Scientist: The target is a bacterial plasmid stabilization protein: MTIFYEERFEFDISEVVEYISEDSRAKGKKFAREIRQAILKIPAFPYKHRQSIYFKDDTIRDLIYKGYVIAYMIDEESESITILGMIKYKEKW

The starting nanobody, numbered sequentially along its chain, is: EVQLVESGGGVVQPGGSLRLSCAASGSISDRNVRAWYRQAPGKQRELVALILDDDSTESADSVKGRFTISRVNAKDTVYLQMNSLRPEDTALYYCYMVQSRGRVATVYWGQGTLVTVSS

A model of the two together, with the target as the first chain:
């Protein structure tokens, strides 16, 4: 099983961490660790999280954490998971 | 490529202790995450404990205060110290590793080591 991080996700998380870090650098670092920790659990149960409400595709799931949505795609054929992006809940992709 | 080898499983009485080991070999990055999962008969696999590359840890509520994950980076080895064992801890225990290289993280699973807690 391989996890791919799309460039959009790297941008999205950096923007959120920067925003949080304006309040507290420690909170920004903690948030980044917590997001990484949540993503690293996905391979054990790829379909545990709900089907994405933003993408009409059963292979795309939404991980919800502290008001943010992390969309990821499951590819069973290649045994991979792609982390597509991260937005604040109810925002548009 | 990485291979994970678990050891230390066995049969123990309730209230006993065991220490599981998971040695990693091959091309191992300094920044990897290690974990233990378990699967009891008829149940889904569940996370037991996790250790990040900064040595921060997380444990399942069902094992908090009883199980401790640790690592020795010089040996590329993680341990699970299991104390106050209960019959419900009987399971096949798997070690798990994720290591990142750029925007790619690769997941590795061990073969599992059996822990049986019975009187």
């Amino acid at each position: 099983m391989t996890i791919f991080y799309e460039e959009r996700f790297e941008f999205d998380i950096s923007e959120v961490v920067e925003y949080i870090s304006e309040d507290s650098r420690a909170k920004g670092k903690k948030f980044a660790r917590e997001i990484r920790q949540a993503i690293l659990k996905i391979p054990a149960f790829p379909y545990k999280h709900r089907q994405s409400i933003y993408f009409k595709d059963d292979t795309i799931r939404d991980l919800i954490y502290k008001g943010y949505v992390i969309a990821y795609m499951i590819d069973e054929e290649s045994e991979s998971i792609t982390i597509l992006g991260m937005i604040k809940y109810k925002e548009k992709w | 490529e990485v291979q994970l080898v678990e050891s230390g499983g066995g049969v123990v009485q309730p209230g006993g202790s065991l220490r599981l080991s998971c040695a990693a070999s091959g091309s191992i990055s300094d920044r990897n995450v290690r974990a233990w999962y378990r699967q009891a008969p008829g149940k889904q696999r569940e996370l037991v404990a996790l250790i990040l590359d900064d040595d921060s840890t997380e444990s399942a509520d069902s094992v908090k205060g009883r199980f401790t994950i640790s690592r020795v980076n010089a040996k590329d080895t993680v341990y699970l110290q299991m104390n106050s064992l209960r019959p419900e801890d009987t399971a096949l225990y798997y070690c798990y590793m994720v290591q990142s290289r750029g925007r790619v993280a690769t997941v590795y699973w061990g073969q599992g080591t059996l822990v049986t807690v019975s009187s």

All structures and binding effects here are computed predictions, not measurements.

The first mutant changes L to S at binder position 52 in CDR2, where leucine only grazes target L40. Which is predicted to bind more tightly, mutant or parent?

Colleague: The mutant, which becomes the parent. Serine hydrogen-bonds to target Q37 and binder L50 gains contact with target K41. These gains apparently outweigh losing binder D53's salt bridge to target R36 and binder V107's contact with target I3.

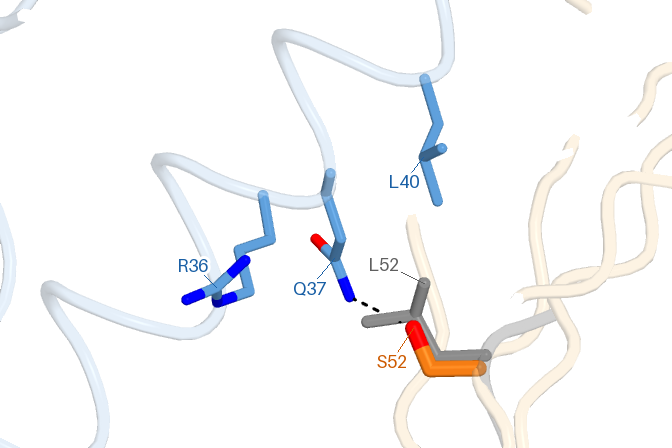
L to S at position 52 near target R36, Q37 and L40, with the old side chain gray, the new orange and target residues blue. In every panel, a dashed line is a polar contact in that particular model; some don't hold up in repeat predictions, and the text doesn't count them.

Scientist: Is L to I at position 50 worth synthesizing for tighter binding? This CDR2 leucine rests against target K41.

Colleague: No, it is predicted to bind worse. Isoleucine still touches K41, so the contacts don't explain the drop.

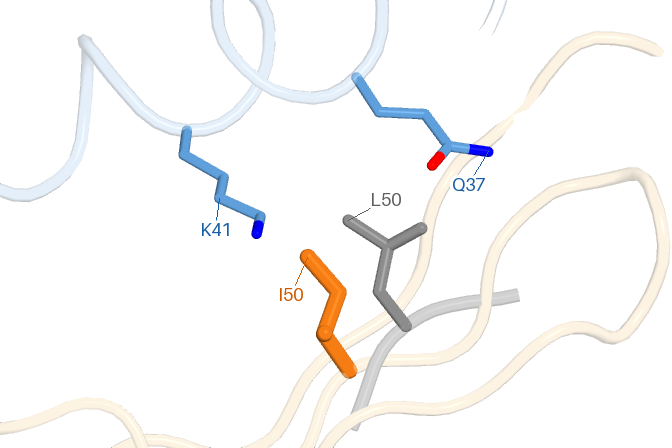
L to I at position 50, with target Q37 and K41.

Scientist: In CDR3, V104 lies against target F4, and A105 touches target I3 and pairs with its backbone. Are V to I at position 104 and A to M at position 105 together harmful or helpful?

Colleague: Very harmful in the prediction, which finds no reliable binding mode. Extra bulk may disrupt pairing with the target's strand, though either substitution could be responsible.

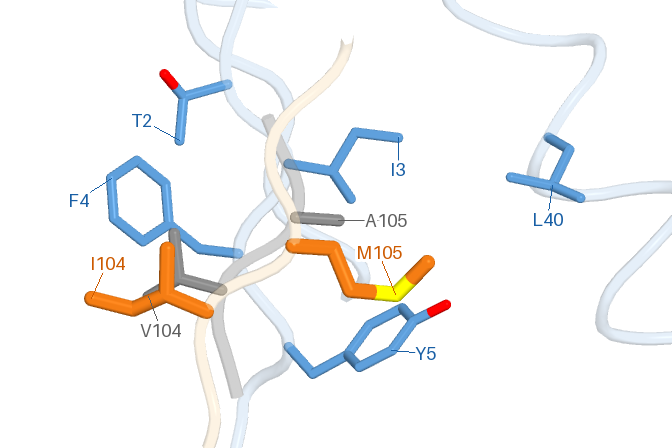
Substitutions at 104 and 105, with target I3, F4 and Y5.

Scientist: How does R to M at position 103 plus A to W at position 105 compare with the parent? Besides A105's contacts, binder R103 pairs with target Y5's backbone and lies against target Y5, E7 and E10.

Colleague: Its predicted affinity falls far short, with no convincing complex. Removing a positive charge beside two glutamates could hurt, as could crowding the strand with tryptophan.

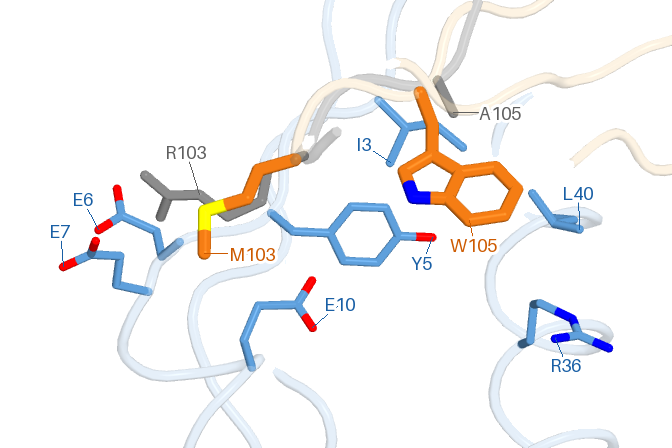
Substitutions at 103 and 105, with target I3, Y5, E7 and E10.

Scientist: Does binding rise with R to G at position 103 alone, replacing that same arginine?

Colleague: No, predicted binding falls sharply, and the nanobody's placement becomes uncertain. Glycine can still form backbone hydrogen bonds, so the arginine's packing, charge or lower backbone flexibility probably matters.

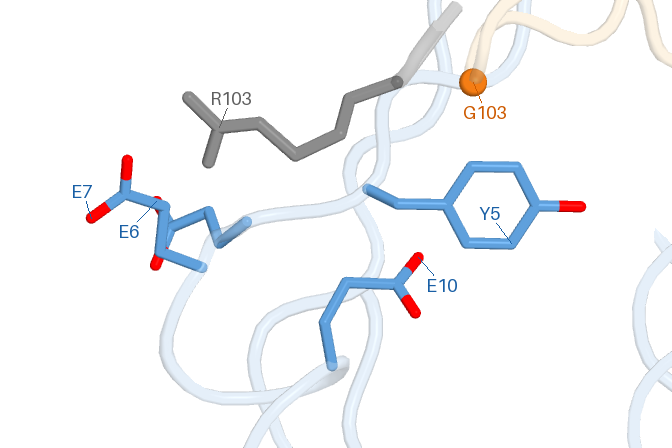
R to G at position 103, with target Y5, E7 and E10.

Scientist: Take L to G at position 50 with E to D at position 58. In CDR2, the leucine touches target K41 and the glutamate forms a salt bridge with it. Which binds more tightly, mutant or parent?

Colleague: The parent is predicted to, by far, and the mutant has no dependable fit. Shortening both side chains may leave K41 out of reach.

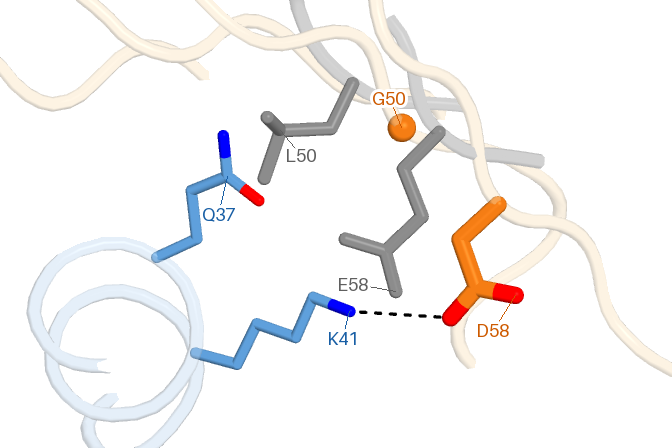
Substitutions at 50 and 58, with target Q37 and K41.

Scientist: Is S to R at position 56 with Y to R at position 96 worth making? S56 in CDR2 brushes target Q37, while Y96 in CDR3 hydrogen-bonds to target L40's backbone.

Colleague: No, it is expected to bind much worse, and no credible complex emerges. Added positive charge may be unwelcome along a target helix bearing R33, R36 and K41.

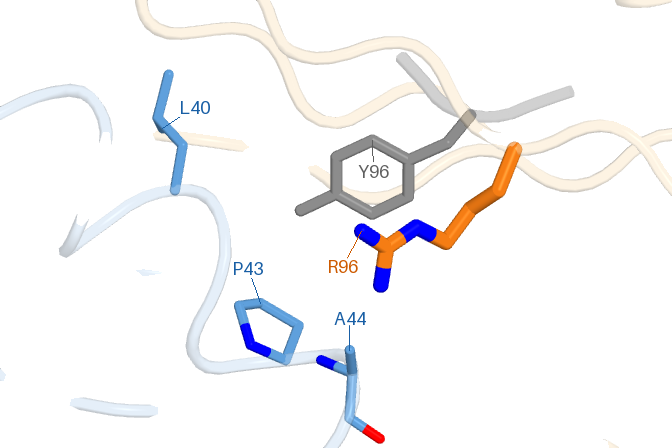
Y to R at position 96, with target L40, P43 and A44.

Scientist: Replacing those same residues, is S to D at position 56 with Y to V at position 96 harmful or helpful?

Colleague: Strongly harmful to predicted binding, again without a trustworthy arrangement. Both pairs remove the tyrosine, which makes its loss a suspect without isolating it.

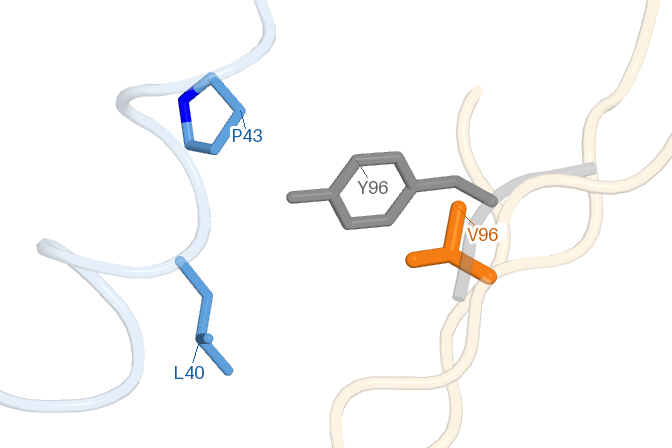
Y to V at position 96, with target L40 and P43.

Scientist: How does V to E at position 33 with T to E at position 106 compare? V33 in CDR1 contacts target L40, and T106 in CDR3 skims target M1 and T2.

Colleague: It outperforms the parent in predicted affinity, and both substitutions carry forward. Binder E33 still contacts L40, while E106 packs against and hydrogen-bonds to T2. Binder R103 adds a hydrogen bond to target Y5's backbone, and V107 regains target I3. A firmer hold on the strand may help, but neither substitution earns sole credit.

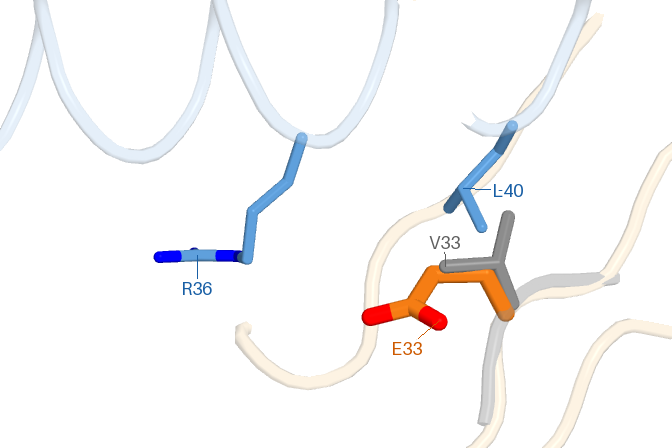
V to E at position 33, with target R36 and L40.

Scientist: Binder L50 now leans on target Q37, and S52 hydrogen-bonds to it. Does binding rise with L to D at position 50 and S to A at position 52?

Colleague: No, it is predicted to fall. Aspartate forms a salt bridge with target K41, but alanine hardly reaches Q37, and binder V107 loses target I3. The new charge pair apparently cannot repay those losses.

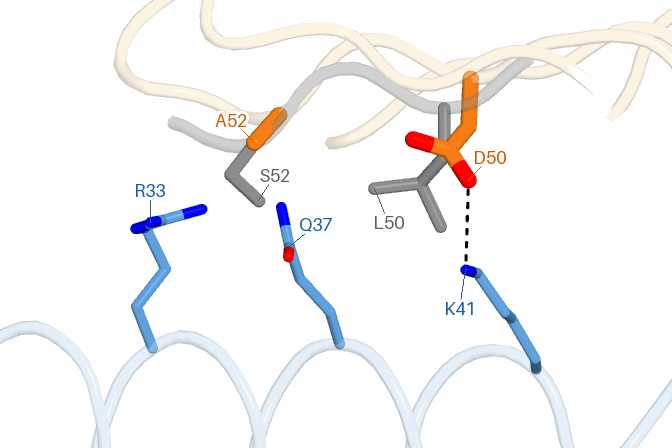
Substitutions at 50 and 52, with target R33, Q37 and K41.

Scientist: Consider Y to V at position 96 alone, where tyrosine bonds to target L40's backbone. Does mutant or parent bind more tightly?

Colleague: The parent, by a wide predicted margin, and the mutant cannot be placed reliably. This isolates the tyrosine, whose reach and hydroxyl valine lacks.

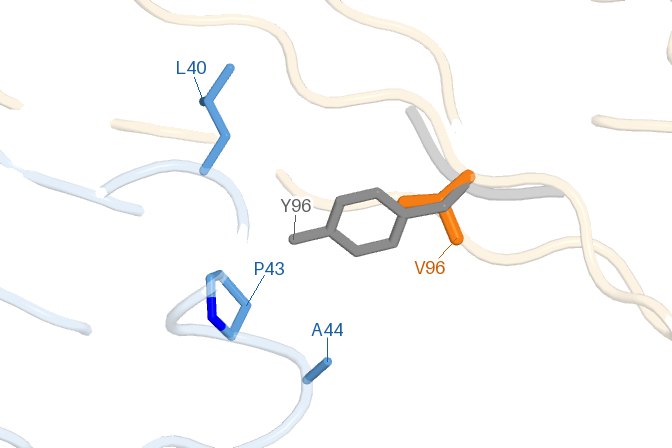
Y to V at position 96, overlaid on the earlier design's pose, with target L40, P43 and A44.

Scientist: Is S to L at position 52 worth synthesizing? It swaps the serine bonded to target Q37 for the original residue.

Colleague: Yes, tighter binding is predicted, and this becomes the parent. Leucine now packs against target R33 and Q37, unlike at the start. The intervening substitutions at binder positions 33 and 106 may have changed which residue fits best.

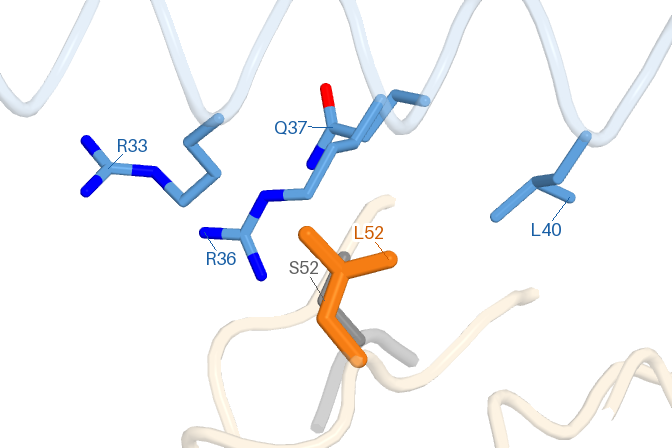
S to L at position 52, with target R33, R36, Q37 and L40.

Scientist: Are Y to W at position 96 and R to E at position 103 harmful or helpful? The tyrosine holds target L40's backbone, and the arginine contacts target Y5, E7 and E10.

Colleague: Severely harmful, as modelled, leaving no well-defined complex. Glutamate could repel E7 and E10, and tryptophan lacks the hydroxyl, but their effects can't be separated.

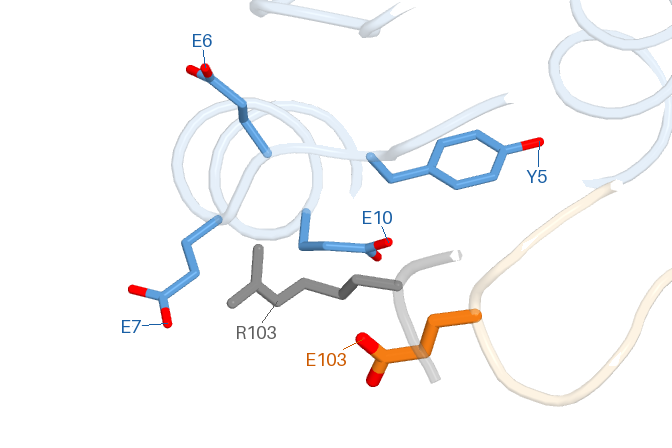
R to E at position 103, with target Y5, E7 and E10.

Scientist: How does V to L at position 98 with Q to N at position 99 compare? In CDR3, the valine just grazes target I3 and L40, and the glutamine makes no lasting contact.

Colleague: It beats the parent in predicted affinity, and both substitutions stay. Leucine packs against I3 and L40, while asparagine also lacks a steady partner. Binder L52, E58 and Y96 gain packing with target R36, Q37 and L40 respectively, though V107 loses I3. Better hydrophobic filling is plausible, but the leucine isn't tested alone.

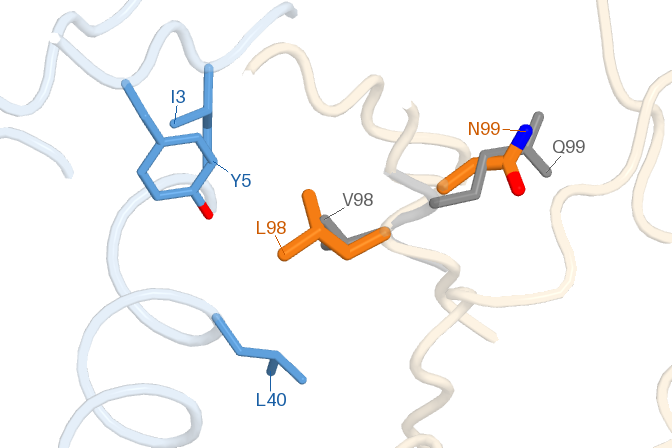
Substitutions at 98 and 99, with target I3, Y5 and L40.

Scientist: Does binding rise with D to E at position 53 and S to P at position 56? In this parent's CDR2, D53 forms a salt bridge with target R36, and S56 brushes target R33.

Colleague: No, predicted binding stays about level, so the parent remains. Proline packs against R33, but glutamate scarcely touches R36, and binder L52 and E58 lose packing with target R36 and Q37. Gains and losses may cancel.

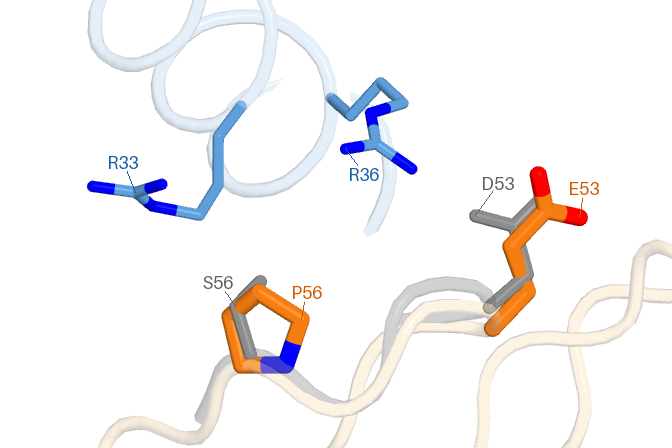
Substitutions at 53 and 56, with target R33 and R36.

Scientist: With L to A at position 52, where leucine covers target R33, R36 and Q37, which binds more tightly?

Colleague: The parent is expected to. Alanine keeps no steady contact, and binder E58 loses its packing with Q37. Alanine probably suffers from offering neither leucine's reach nor serine's hydrogen bond.

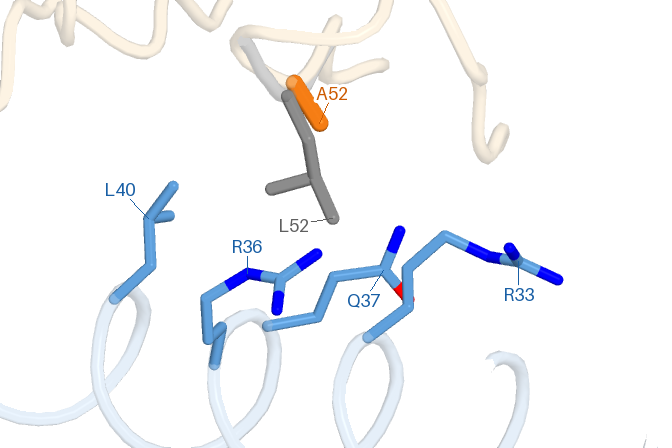
L to A at position 52, with target R33, R36, Q37 and L40.

Scientist: Is E to D at position 33 worth making? The glutamate now forms a salt bridge with target R36.

Colleague: Probably not; predicted binding looks unchanged, so glutamate stays. Aspartate keeps the bridge and touches target L40, though binder E58 loses packing with target Q37. Charge seems to matter more than length here.

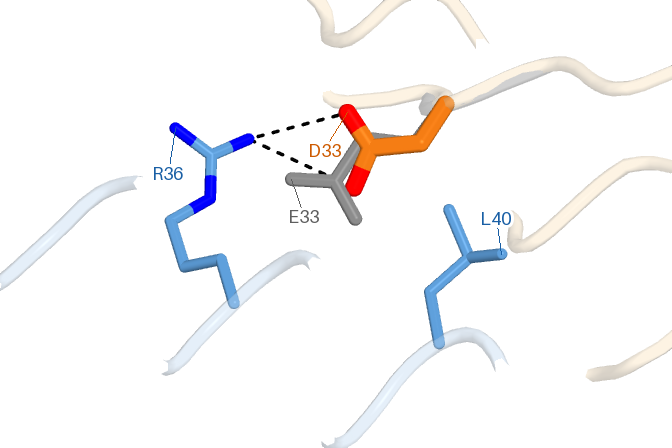
E to D at position 33, with target R36 and L40.

Scientist: Is A to S at position 35 with Y to W at position 96 harmful or helpful? A35 in CDR1 skims target L40, while Y96 packs against it and bonds to its backbone.

Colleague: Very harmful to predicted binding. Serine makes no steady contact, and tryptophan touches L40 without the hydrogen bond. Binder E58 and W109 also lose packing with target Q37 and A44. An aromatic ring alone may not suffice, though serine could share the blame.

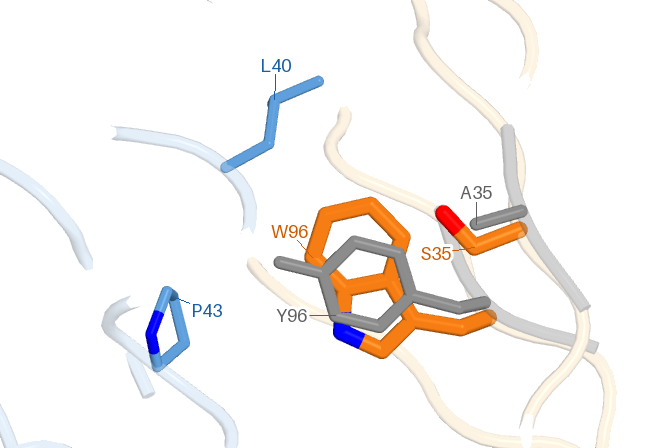
Substitutions at 35 and 96, with target L40 and P43.

Scientist: How does Y to L at position 96 with L to F at position 98 compare? Both current residues contact target L40, and L98 also reaches target I3.

Colleague: It falls short of the parent's predicted affinity. Binder L96 has no stable contact, and F98 keeps L40 but loses I3, although binder V107 regains it. The missing tyrosine hydrogen bond probably contributes.

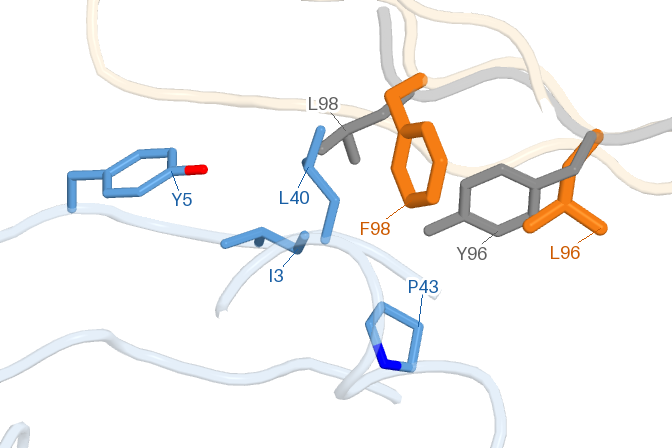
Substitutions at 96 and 98, with target I3, Y5, L40 and P43.

Scientist: Which design is best overall?

Colleague: The one carrying V to E at position 33, V to L at 98, Q to N at 99 and T to E at 106, with leucine restored at 52. It has a confidently modelled interface and is predicted to bind far better than the start: EVQLVESGGGVVQPGGSLRLSCAASGSISDRNERAWYRQAPGKQRELVALILDDDSTESADSVKGRFTISRVNAKDTVYLQMNSLRPEDTALYYCYMLNSRGRVAEVYWGQGTLVTVSS

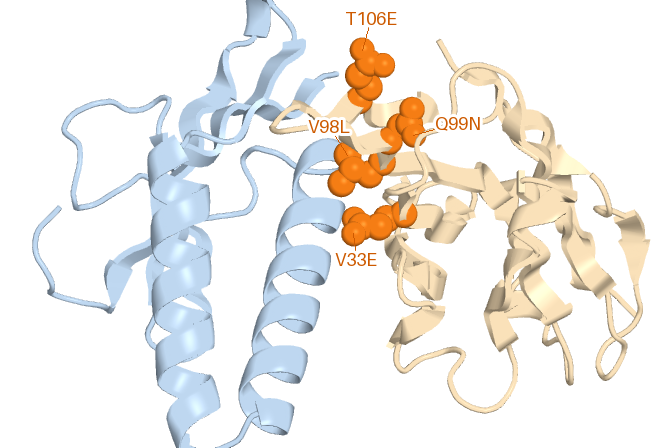
The final complex, with the target pale blue, the binder pale orange and side chains that differ from the start as orange spheres.

Scientist: What does this target want from a binder?

Colleague: The predictions favor a CDR3 that pairs with the target's N-terminal strand through the backbones of binder R103, A105 and V107, with the arginine forming a salt bridge to target E7. They also favor tyrosine at 96, bonded to target L40's backbone, and leucine at 98, spanning target I3 and L40.

Along the target's basic helix, they favor acidic binder residues at 33 and 53 for target R36 and at 58 for target K41, with leucines at 50 and 52 for packing. Framework Y37, Q44, L47 and W109, never varied, cover target K41, A44 and F45. The predictions argue against replacing binder Y96 or R103 and against alanine at 52, and, from paired substitutions only, against enlarging 105 or shortening 50 and 58.